Side-chain replacements in a minibinder for a baseplate assembly protein

The binder covers a surface made of a helix near the target's N-terminus, several strands and the loops around them. The target is a baseplate assembly protein from Negativicutes, possibly just one domain of it. The 85-residue minibinder meets it with its first two helices. All the structures and binding outcomes here come from computation, and none has been measured.

Target sequence: MVIDENTKTALENLIYCGIVCEQNAAAGTVKVTREDKGDKVTGELFVLQRGTKETKDFWIPAIGDAVLCIQLPNFSGKGTGEGFVLGAFYSSVDAPVESSPEARSVHFADGSYVKSDGAGNMEIHAAGNLTLTGATVNIN

Starting binder: GKSHLDELILTAINITLFVNKEFEDEDQEELRIELIEHLADVLEMMVKNSGNKEYEERIKKIKEAKDFEEKFKALKEFREVVRSQ

Modelled complex:
């Protein structure tokens, strides 16, 4: 059987890996390079967030992150549908920051982090200032 | 709980299987094969430097399977391995 070229292109772009090469925080998007396509740069891809309207999650993969991407197919042959980044993934060159599956943490490039070690300890470390505000702040 | 990588792998597999089902027509078998082969290349890139030898071997099995039925079976088996984590 001969596969239609528009269908083949849509399938090849349906899901892929890329390396983040551009960020647009204001739009919530990135562009990635596709190693499987000779390092061709994609259009803008929306970064998948866990909330966007009132409760907002904000995370933009860093330049150099390996990410999994999808693109909505356009079988009519008129350009491409919208694309999305589903997430970044670790590797031996970008190793996890934690060795225990019970730990949960966010580490920032500036050296700040928030961590639960899974054993009852919490850490909040700011490389610069740490500010805590609330109607009341209780410290044991 | 499943690792973040495992969740991405399952998402990629499930999207691919969903699209693959749309081509169940007998005349579409080559398309269904190419879709699985493309997914296997994507999965290979995702796990390339992970150090997970079982995942690497399972992906290789998918790529080396001789026909659609064996590729599809190998892919589903890999999905179950990842699900069991």

Each mutant is made from the best design so far and compared with it. Replacements are always in the binder.

Binder M46, in helix 2, rests against target L68 and F89. Is M46L predicted to enhance binding?

Prediction: No, binding is about the same, and M46L is not kept. Leucine holds both contacts and adds target C17, while binder L31 loses target L11. One hydrophobic side chain seems able to stand in for another here.

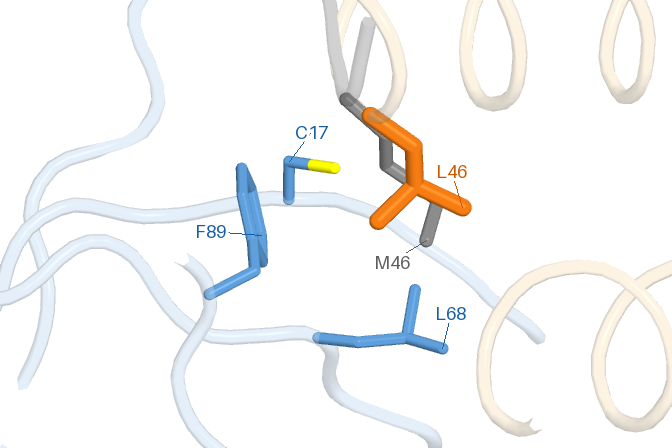
M46L beside target C17, L68 and F89, with the old side chain in gray, the new one in orange and target residues in blue. Dashes in these pictures mark polar contacts in a single prediction; only those that persist from model to model count as bonds in the text.

Binder I15, in helix 1, touches target L14, and binder M45, in helix 2, touches target C17. Is predicted binding preserved, improved or reduced following I15F/M45Q?

Prediction: Improved, and both replacements are carried forward. Phenylalanine keeps target L14 and extends to I70, while glutamine stays against C17. The ring may cover more hydrophobic surface, although neither replacement is tested alone. Elsewhere, binder A12 loses target I15, and binder E34 comes close to target E12.

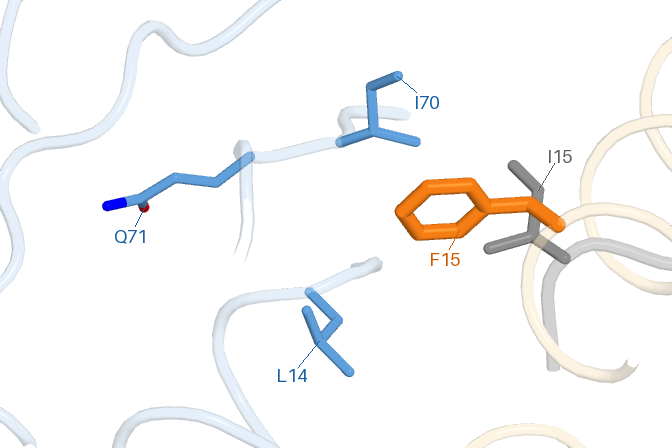
I15F with target L14, I70 and Q71.

Binder E34, in helix 2, touches target L11 and lies near the like charge of target E12. Is it true that E34Y would leave predicted binding unaffected?

Prediction: No, binding would rise, and E34Y is kept. Tyrosine lies against target I3, K8, L11 and E12 and hydrogen-bonds to E12. The gain probably comes from removing charge repulsion and laying a broad ring along the target's helix.

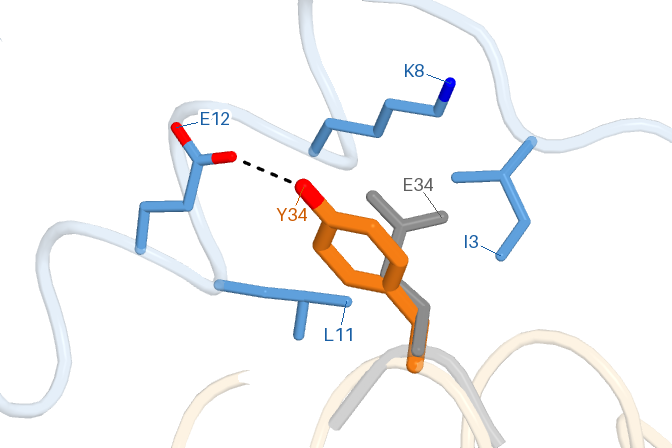
E34Y with target I3, K8, L11 and E12.

In helix 1, binder H4 hydrogen-bonds to the backbone of target A88, and binder L8 sits against target L68, L86 and G87. Would H4L/L8Y be expected to make binding worse or better?

Prediction: Much worse, so the pair is dropped. Leucine cannot make the hydrogen bond and only grazes target A88. Tyrosine keeps the old contacts and adds A88, but binder E22 loses target F75. The missing bond, a ring too bulky for the site, or both could be responsible.

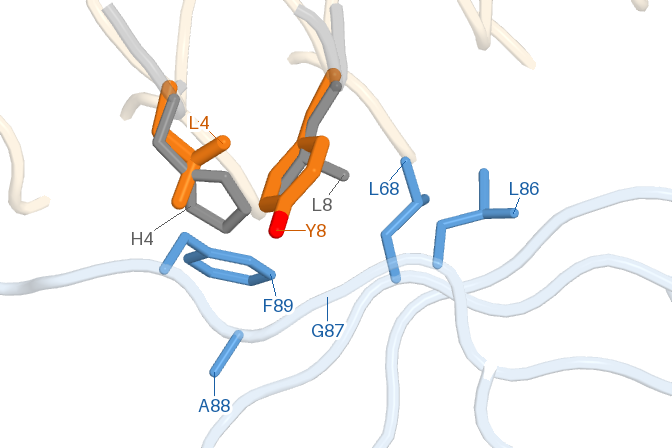
H4L/L8Y with target L68, L86, G87, A88 and F89.

Binder Y34 spans target I3, K8, L11 and E12, hydrogen-bonding to the last, and binder Q45 touches target C17. Compared with the best design so far, does Y34E/Q45L have improved predicted binding?

Prediction: No, binding declines sharply, and neither is kept. Glutamate forms a salt bridge with target K8 but again sits near the negative E12. Leucine still touches target C17, while binder V42 loses target I15. Undoing the helpful E34Y likely explains part of the drop, and Q45L may add to it.

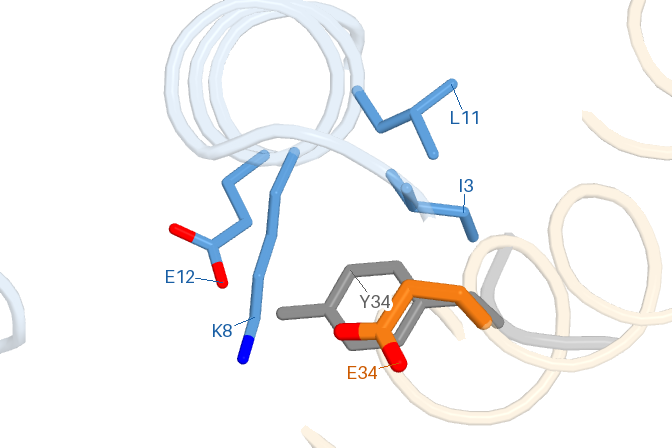
Y34E with target I3, K8, L11 and E12.

Binder Q45 contacts target C17, and binder N49, further along helix 2, hydrogen-bonds to target S92. Does Q45E/N49L gain or lose predicted affinity?

Prediction: Neither; affinity is about unchanged, and the mutant is set aside. Glutamate stays against target C17, and leucine touches S91 and S92 without the hydrogen bond. That bond may be worth little, perhaps because water can satisfy a loop serine just as well.

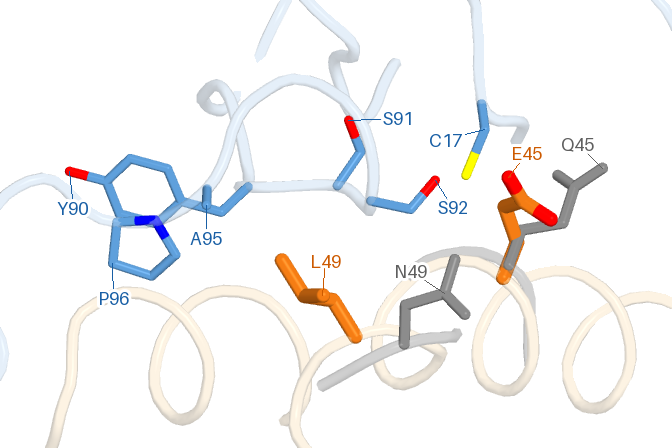
Q45E/N49L with target C17, Y90, S91 and S92.

Binder N49 both touches target S92 and hydrogen-bonds to it. Is N49Y, on its own, predicted to enhance binding?

Prediction: No, binding is essentially unaltered, and N49 stays. Tyrosine lies against target S91 and S92 with no hydrogen bond. The position appears to have room for a large side chain but little use for one.

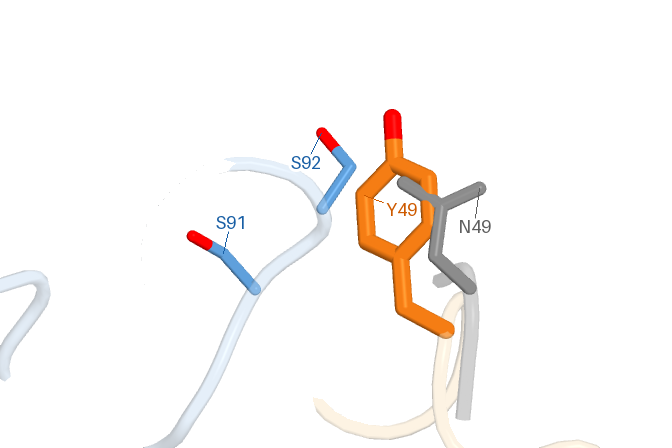
N49Y with target S91 and S92.

Binder A12, in helix 1, only brushes target I15 and L68. Is predicted binding preserved, improved or reduced following A12F?

Prediction: Greatly reduced, and A12F is discarded. The mutant cannot be placed reliably on the target, so its contacts are unknown. Alanine's light touch probably marks a narrow gap, where a ring would push the helix away.

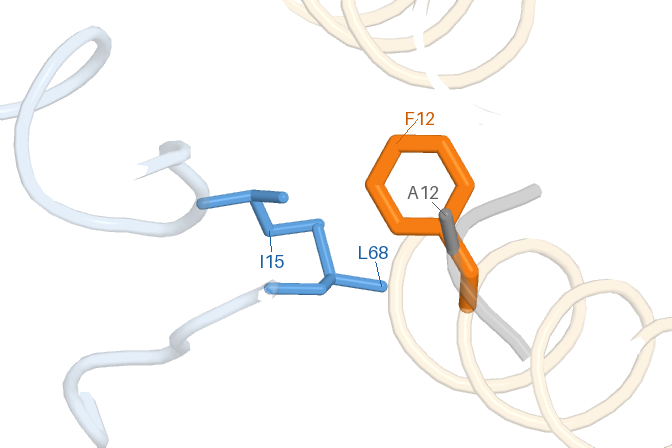
A12F with target I15 and L68.

Binder V42, within helix 2, rests on target I15. Is it true that V42P would leave predicted binding unaffected?

Prediction: No, binding would drop, so valine stays. Proline touches target Y16 instead, while binder L39 picks up target I15 and binder E30 picks up target M1. Proline lacks the backbone NH that a helix uses for hydrogen bonding, so it may distort this stretch.

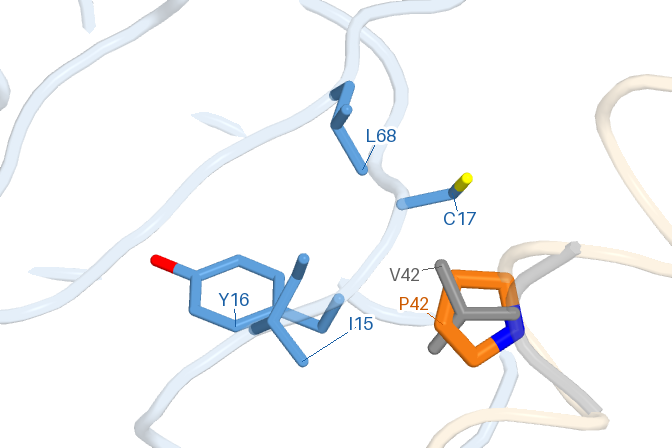
V42P with target I15, Y16, C17 and L68.

Binder F15 nestles among target L14, I15, I70 and P73, and binder L35, in helix 2, makes faint contact with target L11 and L14. Would F15D/L35V be expected to make binding worse or better?

Prediction: Far worse, and both are rejected. No dependable binding arrangement emerges. Burying aspartate's charge among hydrophobic groups is a plausible cause, though valine, which is shorter than leucine and less suited to helices, may contribute.

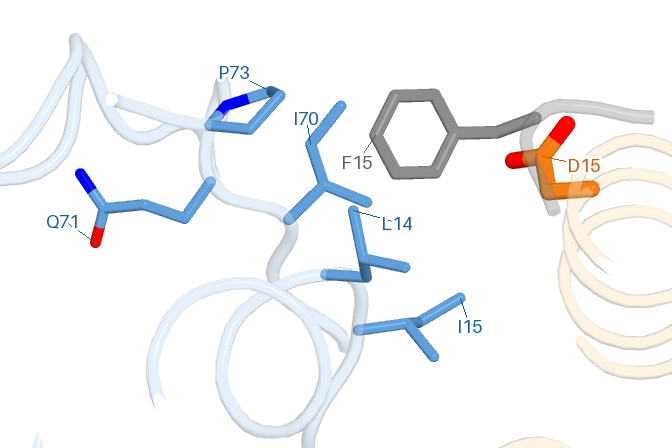
F15D with target L14, I15, I70, Q71 and P73.

Binder E7, in helix 1, has no lasting target contact, while its neighbor L8 lies on target L68, L86 and G87. Compared with the best design so far, does E7Y/L8A have improved predicted binding?

Prediction: No, binding declines steeply, and the pair is dropped. The binder's placement becomes uncertain. Alanine probably leaves a hollow where leucine covers the target's strands, but the effect of E7Y cannot be separated out.

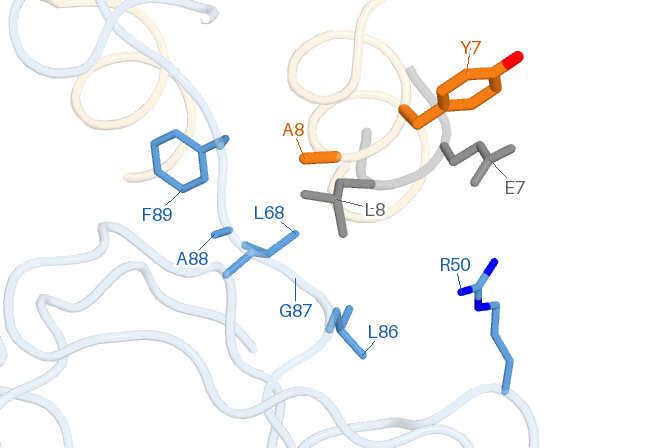
E7Y/L8A with target R50, L68, L86, G87, A88 and F89.

Binder Y34 covers target I3, K8, L11 and E12, and binder M46 meets target L68 and F89. Does Y34L/M46L gain or lose predicted affinity?

Prediction: It loses affinity and is not kept. At position 34, leucine retains target I3 and L11 but gives up K8, E12 and the hydrogen bond. The contacts at 46 are unchanged. Since M46L alone is neutral in the starting design, losing the ring is the likelier cause.

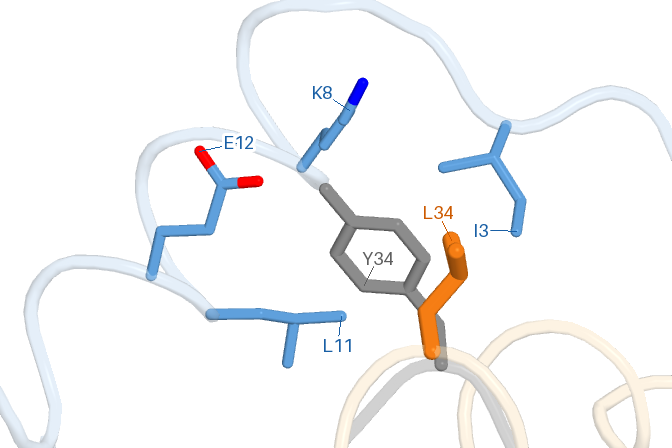
Y34L with target I3, K8, L11 and E12.

Binder E30, in helix 2, touches target I3, a turn away from binder Y34 and its contacts with target I3, K8, L11 and E12. Is E30W/Y34I predicted to enhance binding?

Prediction: No, it reduces binding greatly, and neither is kept. Both new side chains touch target M1 and I3. Isoleucine also holds target L11 but misses K8 and E12, and binder E22 loses target F75. An aliphatic side chain again seems a poor substitute for the ring, though tryptophan may share the blame.

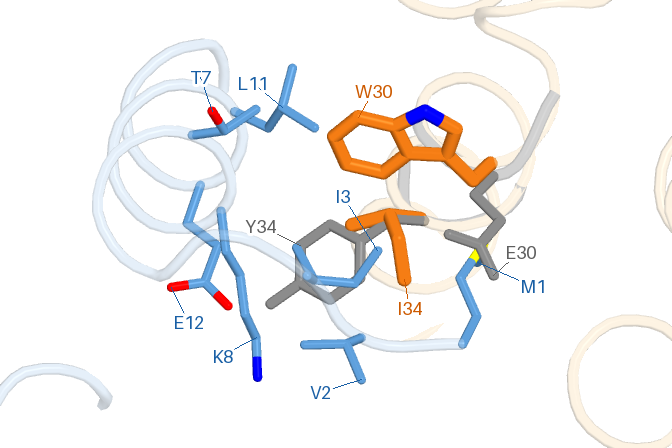
E30W/Y34I with target M1, I3, K8, L11 and E12.

Binder E30 still touches target I3, and binder Y34 still lies along the target's helix, hydrogen-bonded to E12. Is predicted binding preserved, improved or reduced following E30F/Y34F?

Prediction: Preserved, and the best design so far stands. Binder F30 touches target M1 and I3. Binder F34 keeps target I3, K8, L11 and E12, without the hydrogen bond. This suggests that the ring matters more than its hydroxyl, unless E30F masks a loss.

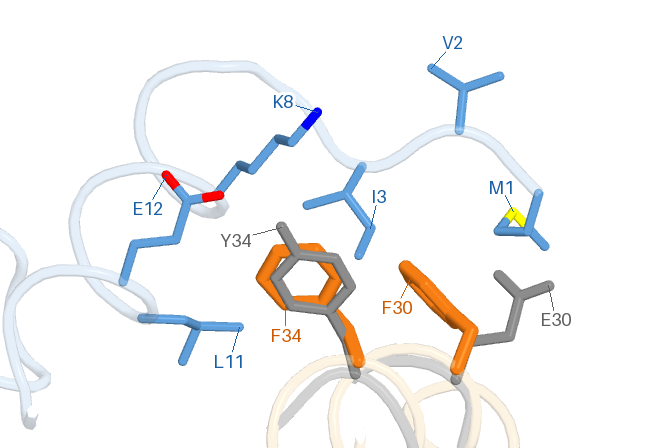
E30F/Y34F with target M1, I3, K8, L11 and E12.

Binder M46 rests against target L68 and F89, and binder N49 hydrogen-bonds to target S92. Is it true that M46I/N49A would leave predicted binding unaffected?

Prediction: No, binding would rise, and both are carried forward. Isoleucine keeps target L68 and F89, alanine touches Y90 and S91, and binder T11 gains target L86. The more compact side chains may let the binder settle closer, but neither can be credited alone.

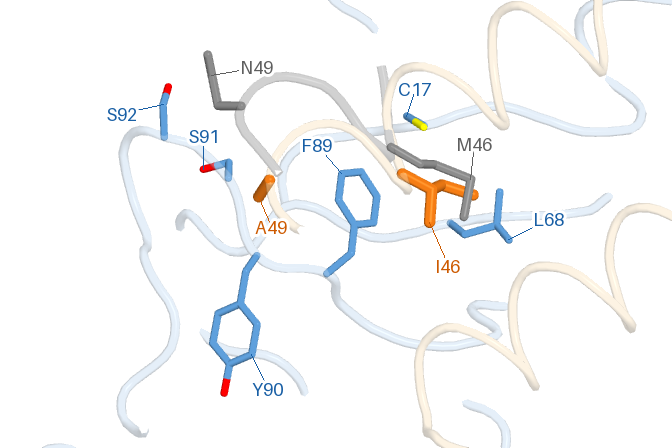
M46I/N49A with target L68, F89, Y90, S91 and S92.

Binder K2 in the opening loop, N20 in helix 1 and F72 in helix 4 make no consistent contact with the target. Would K2L/N20L/F72L be expected to make binding worse or better?

Prediction: Better, and all three are kept. None of the leucines touches the target consistently either, so the contacts do not explain the gain. An effect on the binder's own fold is possible.

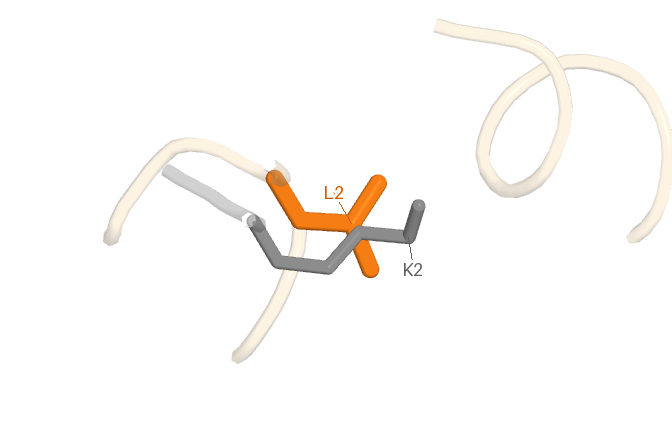
K2L, with no target residue near enough to be drawn.

Binder D27, in a loop, grazes target M1; binder Y34 covers target I3, K8, L11 and E12; and binder H38, in helix 2, hydrogen-bonds to the backbone of target E12 and I15. Compared with the best design so far, does D27N/Y34F/H38Y have improved predicted binding?

Prediction: No, binding declines sharply, and the mutant is dropped. Asparagine has no stable target contact, and phenylalanine loses the hydrogen bond to target E12. Tyrosine keeps both backbone bonds and leans on target I15, which binder V42 loses. Since Y34F is tolerated alongside E30F, crowding by binder Y38 is a reasonable suspect, but it is not isolated.

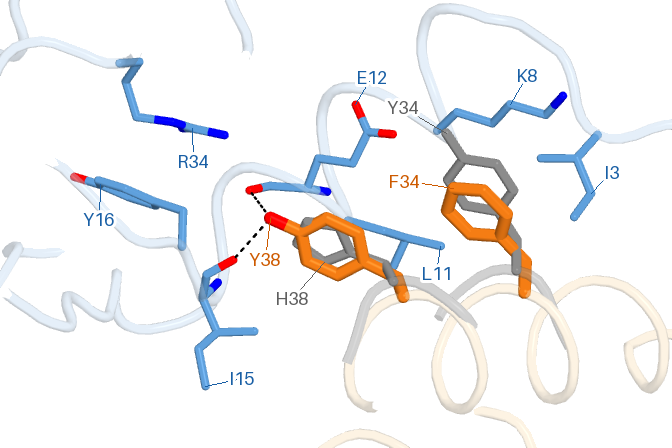
Y34F/H38Y with target I3, K8, L11, E12, I15 and Y16.

The best design overall carries K2L/I15F/N20L/E34Y/M45Q/M46I/N49A/F72L. It is predicted to bind far better than the starting design, and its interface is modelled with confidence.

Final binder: GLSHLDELILTAINFTLFVLKEFEDEDQEELRIYLIEHLADVLEQIVKASGNKEYEERIKKIKEAKDFEEKLKALKEFREVVRSQ

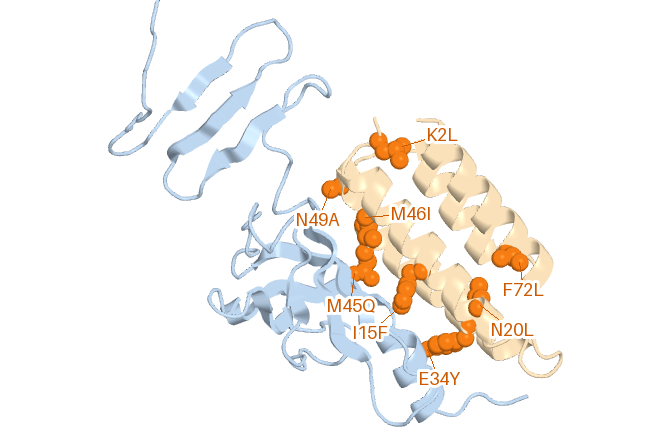
The whole final complex, with the target in pale blue, the binder in pale orange and the side chains that differ from the start as orange spheres.

Against this target, the predictions favor an aromatic ring at binder position 34, spanning target I3, K8, L11 and E12. On helix 1, they favor phenylalanine at 15 against target L14, I70 and P73, leucine at 8 against target L68, L86 and G87, and a small residue at 12. The best design also keeps binder H4 and H38, which hydrogen-bond to the target's backbone, and has a salt bridge from binder E7 to target R50, though none of these is tested alone. Further along helix 2, the predictions favor valine at 42 against target I15 and a medium-sized hydrophobic residue at 46 against target F89. Position 45 accepts glutamine or glutamate, and 49 tolerates varied side chains, with alanine doing best when paired with isoleucine at 46.

The predictions argue against glutamate at binder position 34, a bulky ring at 12 and proline at 42. With less certainty, because other replacements accompany them, they also disfavor an aliphatic residue at 34, aspartate at 15, alanine or tyrosine at 8, and tyrosine at 38.